Mutations in a minibinder against a cyclic nucleotide-binding protein

The target was a cyclic nucleotide-binding domain-containing protein from Chloroflexota, or possibly one domain of it. All structures and binding effects described here came from computation rather than measurement.

Target sequence: MPENLPVIPLFEGFDAGQYSALNAIFERYKCPPNTTVFQQGDPPDFLYLILKGRAVIAYKPYDGPPIVITRLKVGDVFGWSAVIGGKKYTSSVMSVSELEALRIRRQDIFDLLNNSPEIGKIIIDRLALNVSPRWKNAHEQIHQFIETNRRQP

Starting design: MKKVSFEKFKKRYEKALGEKASDKDARKVMNAFLNSPSLQKFVFLLAPFIDTYEDYEELASNMGDPEGVWMTYVLKNAMLKD

The predicted pose of the binder on its target:
């Protein structure tokens, strides 16, 4: 029995043919707790949307140890380097519970934009919107960091 | 937003990445940005704070979204620099 796409806002408002195209390129991913989903430096093959469980983002600066910088939960998107490119993920992600996610291969994201741009632009924008609260937090942190360090006499 | 030709975008994109990219990959990235108001809004919010690779590294070490900071660095250089 084929797995259908989950009933989530990402897939709302598409006709049957559009839904079928999306069902062909999104796949389910499952892993146990404490699994490295990808490491900083790995080829950015997938973008992920968490359906169940929790994960963390870790970042290793050039001359320092890895640090956990963010906790991820249901509804969060990670692996955005698959969209933006280069040969490498810029951070690591590890599950901290049993994790279930939808993932889409980098090639399929961009083939969607080329072949079905009306679907592709909606999907990309919805995925970006799911990350938006995390990105807004980063902006506020940057703003506060700069205010503190730039106000020195 | 200024119009940037694909050829100019690709040259800047490769420079920001520090690596070569295929036309197919560069075009996909350009199209993802141009077709997402949410990505554009995020890049515009962070762009004033990220000019150099060193800015990227500093903020990536201190912020909750290294991918977002990286994305902003790359797309600012590829699409928004004069």
């Amino acid at each position: 029995m084929p797995e259908n796409l989950p009933v989530i806002p990402l897939f709302e408002g598409f006709d049957a043919g559009q839904y079928s195209a999306l069902n062909a390129i999104f796949e389910r991913y499952k892993c146990p707790p404490n699994t490295t989903v990808f490491q900083q430096g790995d080829p950015p093959d997938f973008l992920y949307l968490i359906l169940k469980g929790r994960a963390v983002i870790a970042y290793k600066p050039y001359d320092g140890p890895p640090i956990v910088i963010t906790r991820l939960k249901v509804g969060d998107v990670f692996g955005w380097s698959a969209v933006i490119g280069g040969k490498k993920y810029t951070s690591s992600v590890m599950s901290v519970s049993e994790l279930e996610a939808l993932r889409i291969r980098r090639q399929d994201i961009f083939d969607l934009l080329n072949n079905s741009p009306e679907i592709g632009k909606i999907i990309i924008d919805r995925l970006a919107l799911n990350v938006s609260p995390r990105w807004k937090n980063a902006h506020e942190q940057i703003h506060q960091f700069i205010e503190t360090n730039r106000r020195q006499p | 937003m200024k119009k940037v030709s694909f050829e100019k975008f690709k040259k800047r994109y490769e420079k920001a990445l520090g690596e070569k990219a295929s036309d197919k990959d560069a075009r996909k990235v350009m199209n993802a940005f141009l077709n997402s108001p949410s990505l554009q809004k995020f890049v515009f919010l962070l762009a004033p704070f990220i000019d150099t690779y060193e800015d990227y590294e500093e903020l990536a070490s201190n912020m909750g979204d290294p991918e977002g900071v990286w994305m902003t660095y790359v797309l600012k250089n590829a699409m928004l620099k004069d």

The starting design, a helical minibinder of 82 residues, lay across a mostly helical surface. Its second helix met target I84, F110 and K121, while its third and fourth followed the stretch from target W135 to I146. Its fifth reached target Y59, W80 and I84. Each mutant was made from, and compared with, the best design so far.

1. The first mutation was V to M at position 29, where the binder's valine rested against target I84. With methionine, predicted binding weakened. The mutant could not be placed reliably on the target, which left the cause unclear.

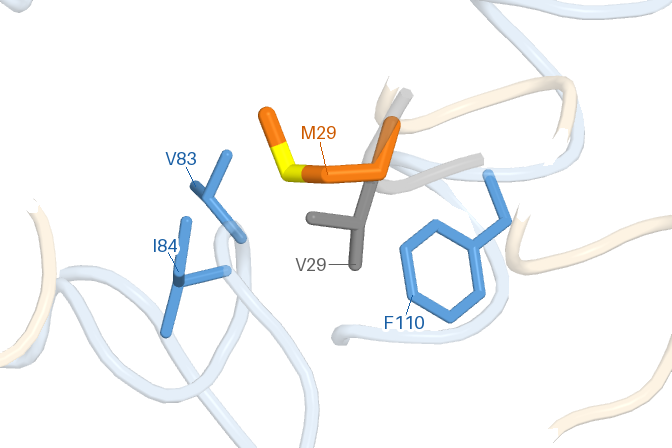
V to M at position 29 beside target V83, I84 and F110, with the old side chain gray, the new one orange and target residues blue. Each close-up shows one of several predicted models, with close polar atoms joined by dashes; the discussion ignores those that don't recur across predictions.

2. This mutant combined K to Y at position 41, F to M at 49, P to V at 66 and G to F at 68. The lysine had sat near the like charge of target K136, the phenylalanine against target I142 and I146, and the proline against target Y59, I69 and S91. The glycine had grazed target W135. Binding-wise, the mutant was predicted to be impaired. No dependable complex emerged, and no single mutation could be blamed.

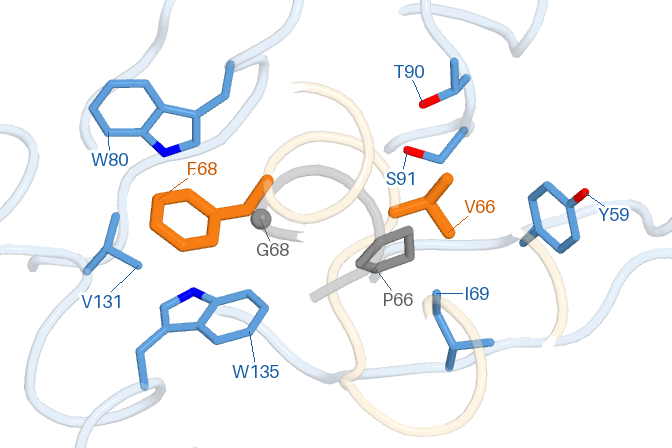
P to V at position 66 and G to F at 68, with target Y59, I69 and W135.

3. E to L at position 67 replaced a fifth-helix glutamate that touched target G79 and hydrogen-bonded to the backbone of target W80. What happened to computed binding was that it fell sharply. The new arrangement was uncertain, but a leucine side chain cannot accept a hydrogen bond, which probably mattered.

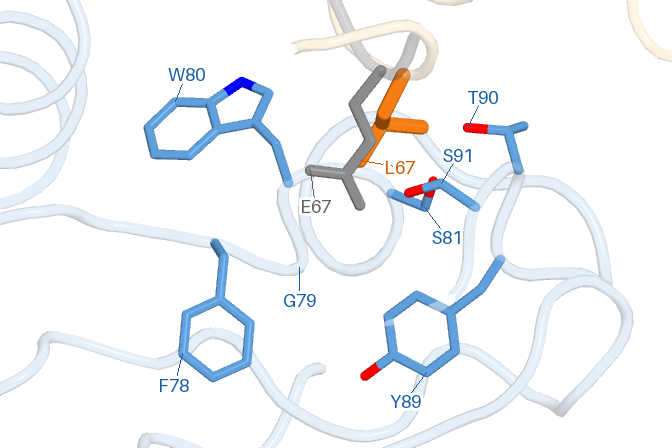
E to L at position 67, laid onto the earlier design's pose, with target G79, W80 and S81.

4. V to Y at position 29 put an aromatic ring where valine had met target I84. With tyrosine, predicted binding held about steady. The ring touched target V83, I84 and F110, and its hydroxyl hydrogen-bonded to target R106. There was evidently room for bulk, although the added contacts brought no clear advantage.

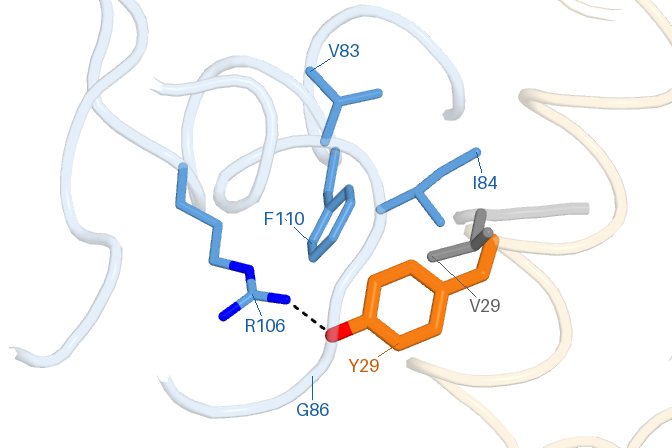
V to Y at position 29, with target V83, I84, R106 and F110.

5. L to S at position 46 shortened a third-helix side chain that lay against target H139. In modelled binding, the mutant was essentially unchanged. Serine only brushed target I142, and binder L59 shifted from that residue to target F145. The leucine at position 46 appeared dispensable.

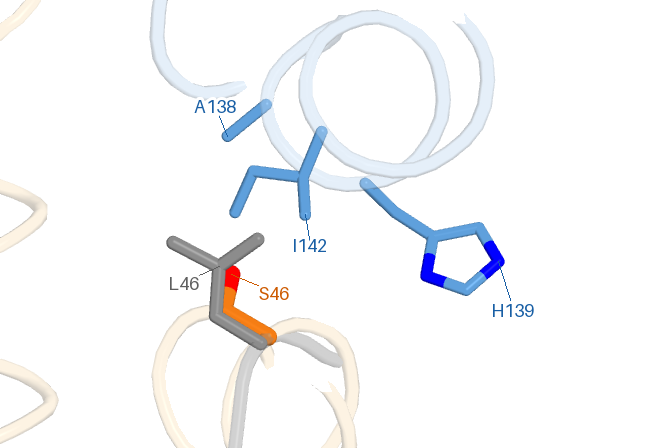
L to S at position 46, with target A138, H139 and I142.

6. N to D at position 31 added a charge where the binder had only skimmed target N114. Predicted binding stayed roughly put. The aspartate made no lasting contact with the target, which probably explained its small effect.

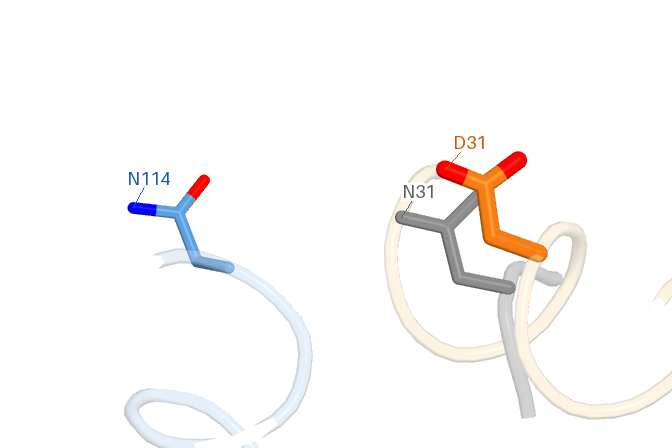
N to D at position 31, with target N114.

7. G to D at position 64 altered a loop residue whose backbone hydrogen-bonded to target T70 and Q141. With aspartate, computed binding held about level. Both bonds survived, and the side chain added another to target Q141, perhaps only repaying the cost of shedding water.

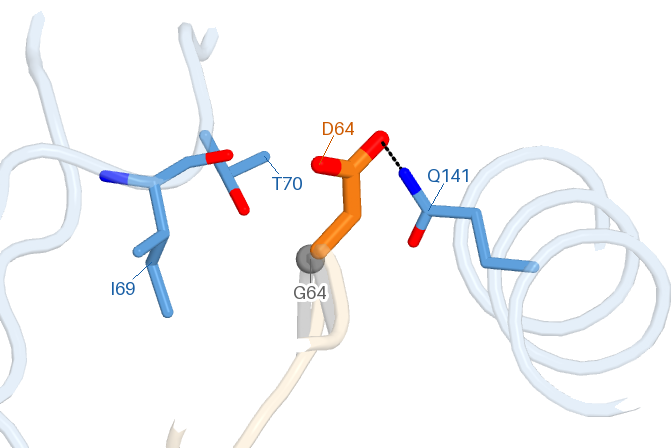
G to D at position 64, with target I69, T70 and Q141.

8. E to A at position 67 trimmed the glutamate that met target G79 and the backbone of target W80. Binding-wise, the mutant was predicted to be severely impaired. Its placement was unresolved. Since a small and a large nonpolar replacement had fared alike, the missing carboxylate was the likely cause.

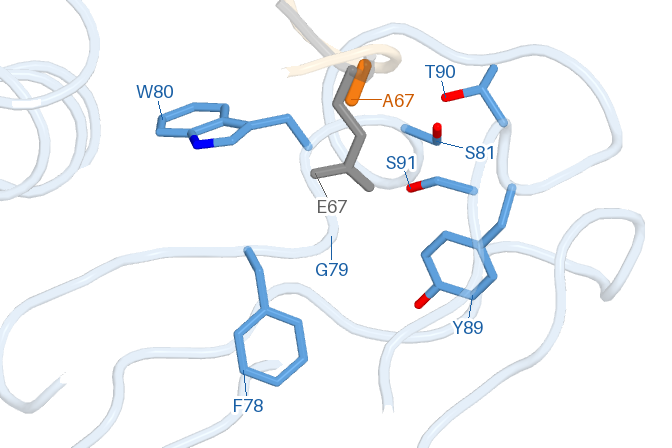
E to A at position 67, with target G79, W80 and S81.

9. L to K at position 46 introduced a positive charge where leucine had leaned on target H139. What happened to predicted binding was that it went down. No trustworthy geometry was obtained. Serine had been tolerated here, so lysine's charge or length seemed more at fault than the loss of leucine.

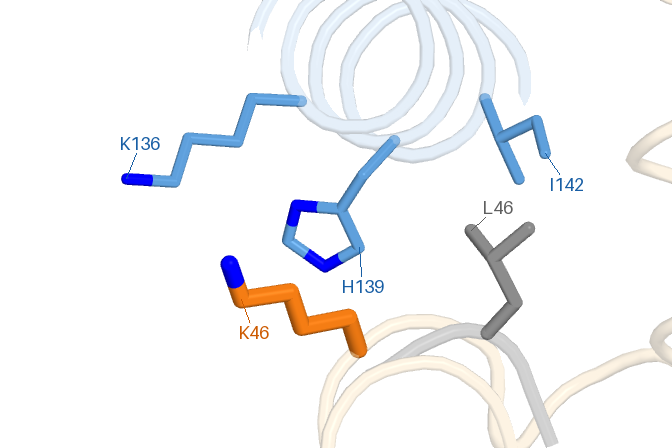
L to K at position 46, laid onto the earlier design's pose, with target K136, H139 and I142.

10. P to A at position 37 replaced a proline that opened the third helix and lightly touched target D125. With alanine, modelled binding weakened. Its backbone gained a hydrogen bond to target D125, so the contacts did not explain the decline. Proline's rigidity may have helped shape the start of the helix.

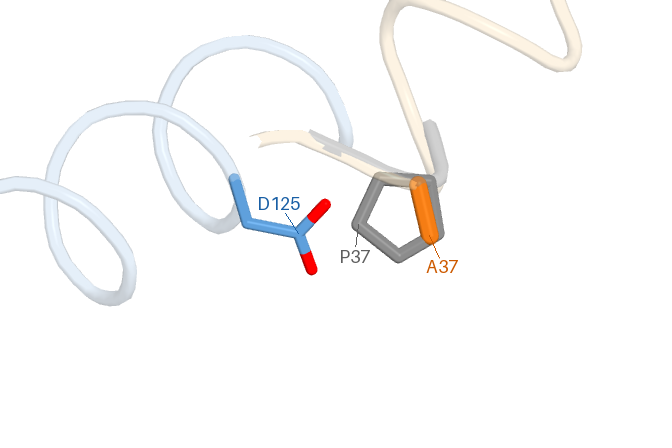
P to A at position 37, with target D125.

11. This mutant joined D to E at position 25, T to S at 52, Y to L at 56 and M to L at 71. The aspartate had grazed target R106, the threonine had no stable partner, and the tyrosine had brushed target Y59 and T90. The methionine had nestled against target I84 and W135. In predicted binding, the mutant was greatly impaired. It had no reliable position on the target. Losing methionine's flexible fit was a plausible cause, but that mutation was not isolated.

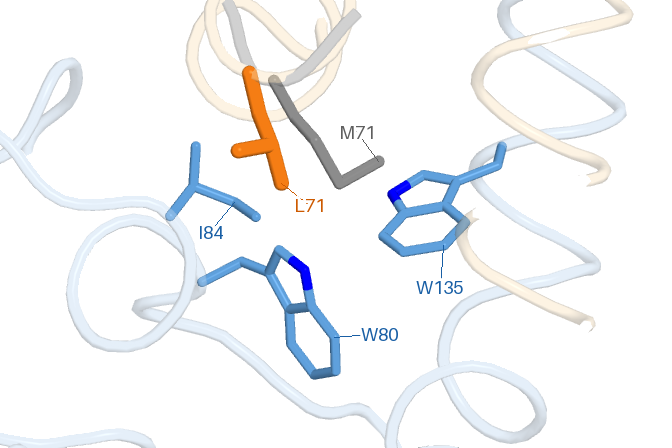
M to L at position 71, laid onto the earlier design's pose, with target W80, I84 and W135.

12. K to A at position 28, still in the starting design, removed a lysine that lay on target F110 and formed a salt bridge with target D111. Computed binding went up greatly, and the mutation was carried forward. Alanine fitted against target F110 and L113, while the backbones of binder A28 and K24 hydrogen-bonded to target N114. Binder D25 and V29 also reached target F110. The small side chain probably let the second helix settle closer, outweighing the lost salt bridge.

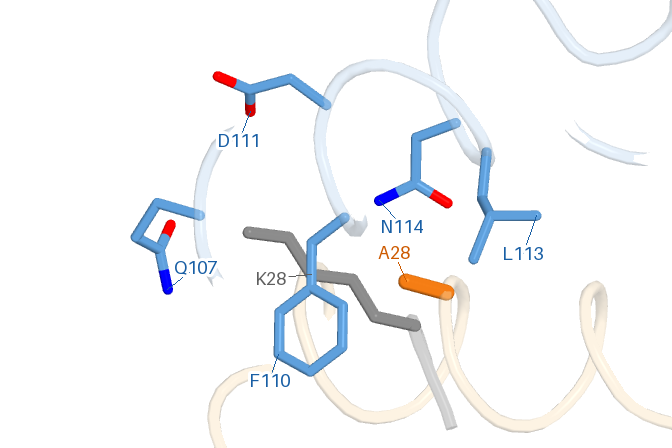
K to A at position 28, with target F110, D111, L113 and N114.

13. D to E at position 25 lengthened an acidic side chain that now touched target F110. With glutamate, predicted binding improved, and this became the best design so far. The residue kept its contact and formed a salt bridge with target R106, presumably because the extra methylene supplied the reach. This suggested that the decline in mutant 11 arose from its other mutations, although the background differed.

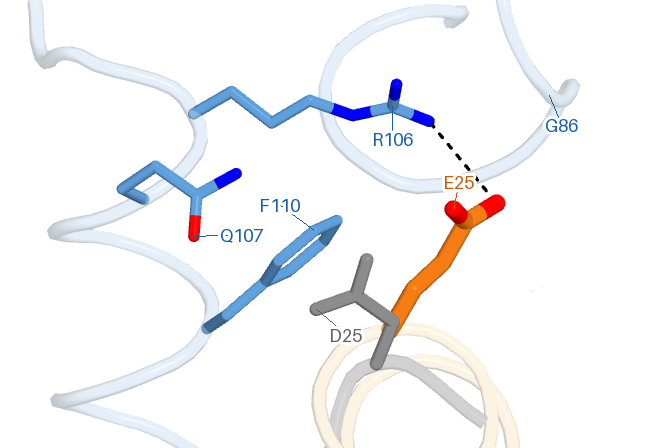
D to E at position 25, with target R106 and F110.

14. M to G at position 63 removed a loop side chain resting on target A138 and I142. Binding-wise, the mutant was predicted to be about unchanged, and it was not kept. Glycine scarcely reached target Q141. Hydrogen bonds lost elsewhere may have been offset by gains, including a salt bridge from binder E67 to target R134.

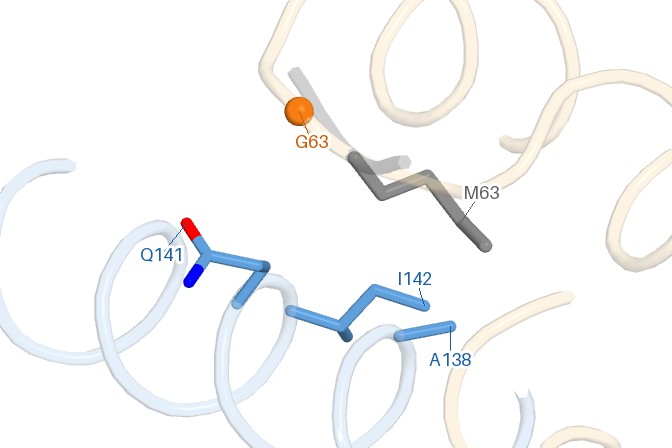
M to G at position 63, with target A138, Q141 and I142.

15. K to E at position 20 reversed a loop charge in glancing contact with target K87. Modelled binding stayed about where it was, and lysine was retained. Glutamate made equally slight contact, apparently too little for the opposite charges to help.

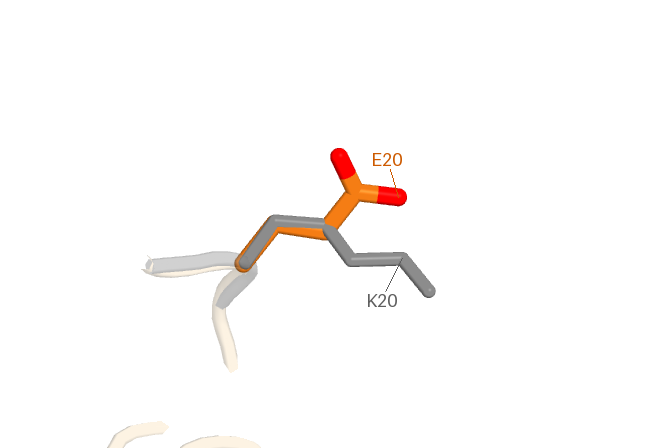
K to E at position 20, with no target residue close enough to be drawn.

16. This mutant combined E to S at position 19, S to I at 38, M to G at 63 and G to I at 64. The glutamate had hydrogen-bonded to the backbone of target K87, and the serine to target D125 while touching target A128. The methionine had covered target A138 and I142, and the glycine backbone had bonded to target T70. With these mutations, predicted binding improved, and all four were kept. Binder S19 still touched target K87. Binder I38 retained a backbone bond to target D125 and lay against target A128 and L129. Binder G63 made little contact, while its neighbor I64 spread over target A138, Q141, I142 and F145. Broader nonpolar contact was a likely reason, though no one mutation could be credited.

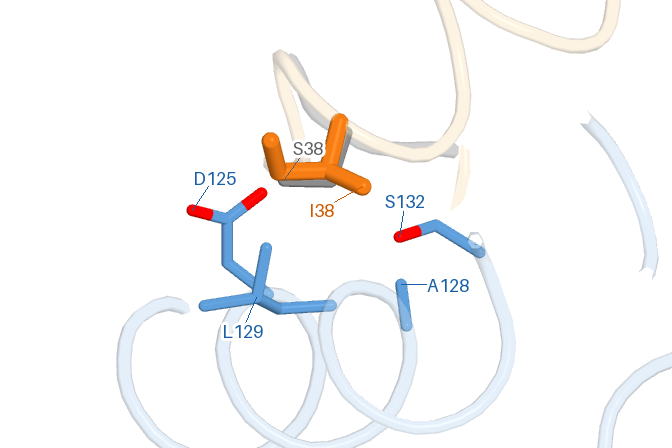
S to I at position 38, with target D125, A128, L129 and S132.

17. V to L at position 29 enlarged the side chain next to target I84. In computed binding, the mutant was much the same, so valine stayed. Leucine preserved the contact, but binder L39 and L75 lost theirs with target I84, while hydrogen bonds rearranged nearby. Gains and losses seemed to cancel.

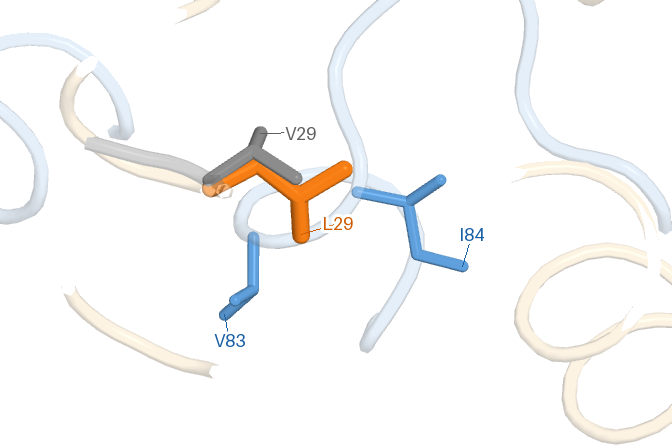
V to L at position 29, with target V83 and I84.

18. G to N at position 63 added a side chain where glycine had skimmed target I67, I69 and Q141. Predicted binding stayed roughly put, and glycine remained. Asparagine leaned on target I69. Together with the earlier exchange of methionine for glycine, this suggested a permissive position.

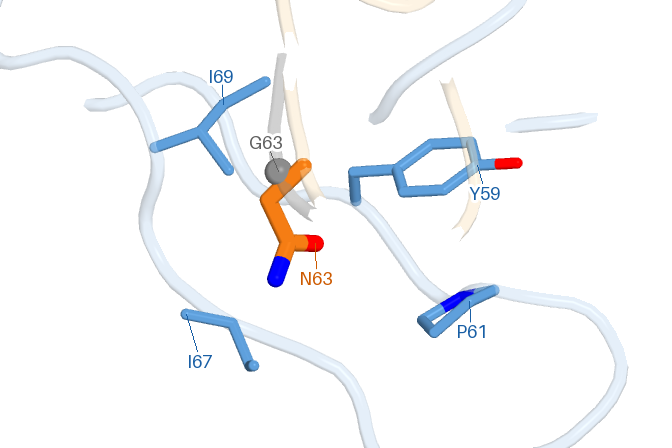
G to N at position 63, with target Y59, P61, I67 and I69.

The best design overall was mutant 16, which had a confidently modelled interface and was predicted to bind far better than the start. It carried E to S at position 19, D to E at 25, K to A at 28, S to I at 38, M to G at 63 and G to I at 64.

Final design: MKKVSFEKFKKRYEKALGSKASDKEARAVMNAFLNSPILQKFVFLLAPFIDTYEDYEELASNGIDPEGVWMTYVLKNAMLKD

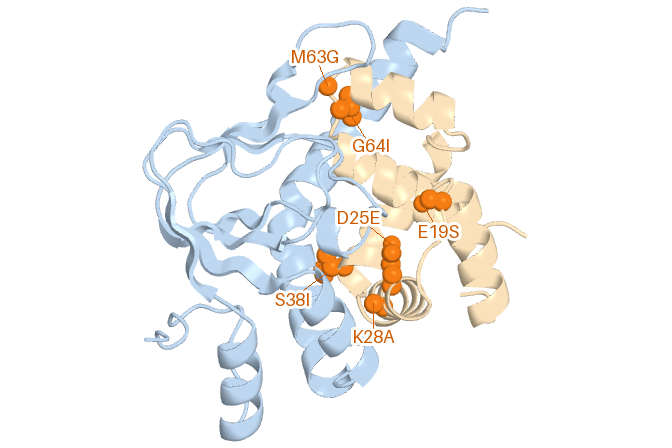
The final complex, with the target pale blue, the binder pale orange and side chains that differ from the start as orange spheres.

The predictions favored a small residue at binder position 28, close against target F110 and L113, and a glutamate at 25 long enough to reach target R106. They strongly favored keeping binder E67 as a hydrogen-bond partner for the target backbone around W80. Isoleucines at binder positions 38 and 64, facing target L129 and I142 respectively, were favored as part of a group. Binder F49, P66 and M71 supplied further nonpolar contact, though they were changed only in combinations, which fared worse.

Binder positions 20, 31 and 63 tolerated the replacements tried, and position 29 accepted valine, leucine or tyrosine. The predictions disfavored methionine at 29, alanine in place of proline at 37, lysine at 46 and, most strongly among the single mutations, a nonpolar side chain at 67.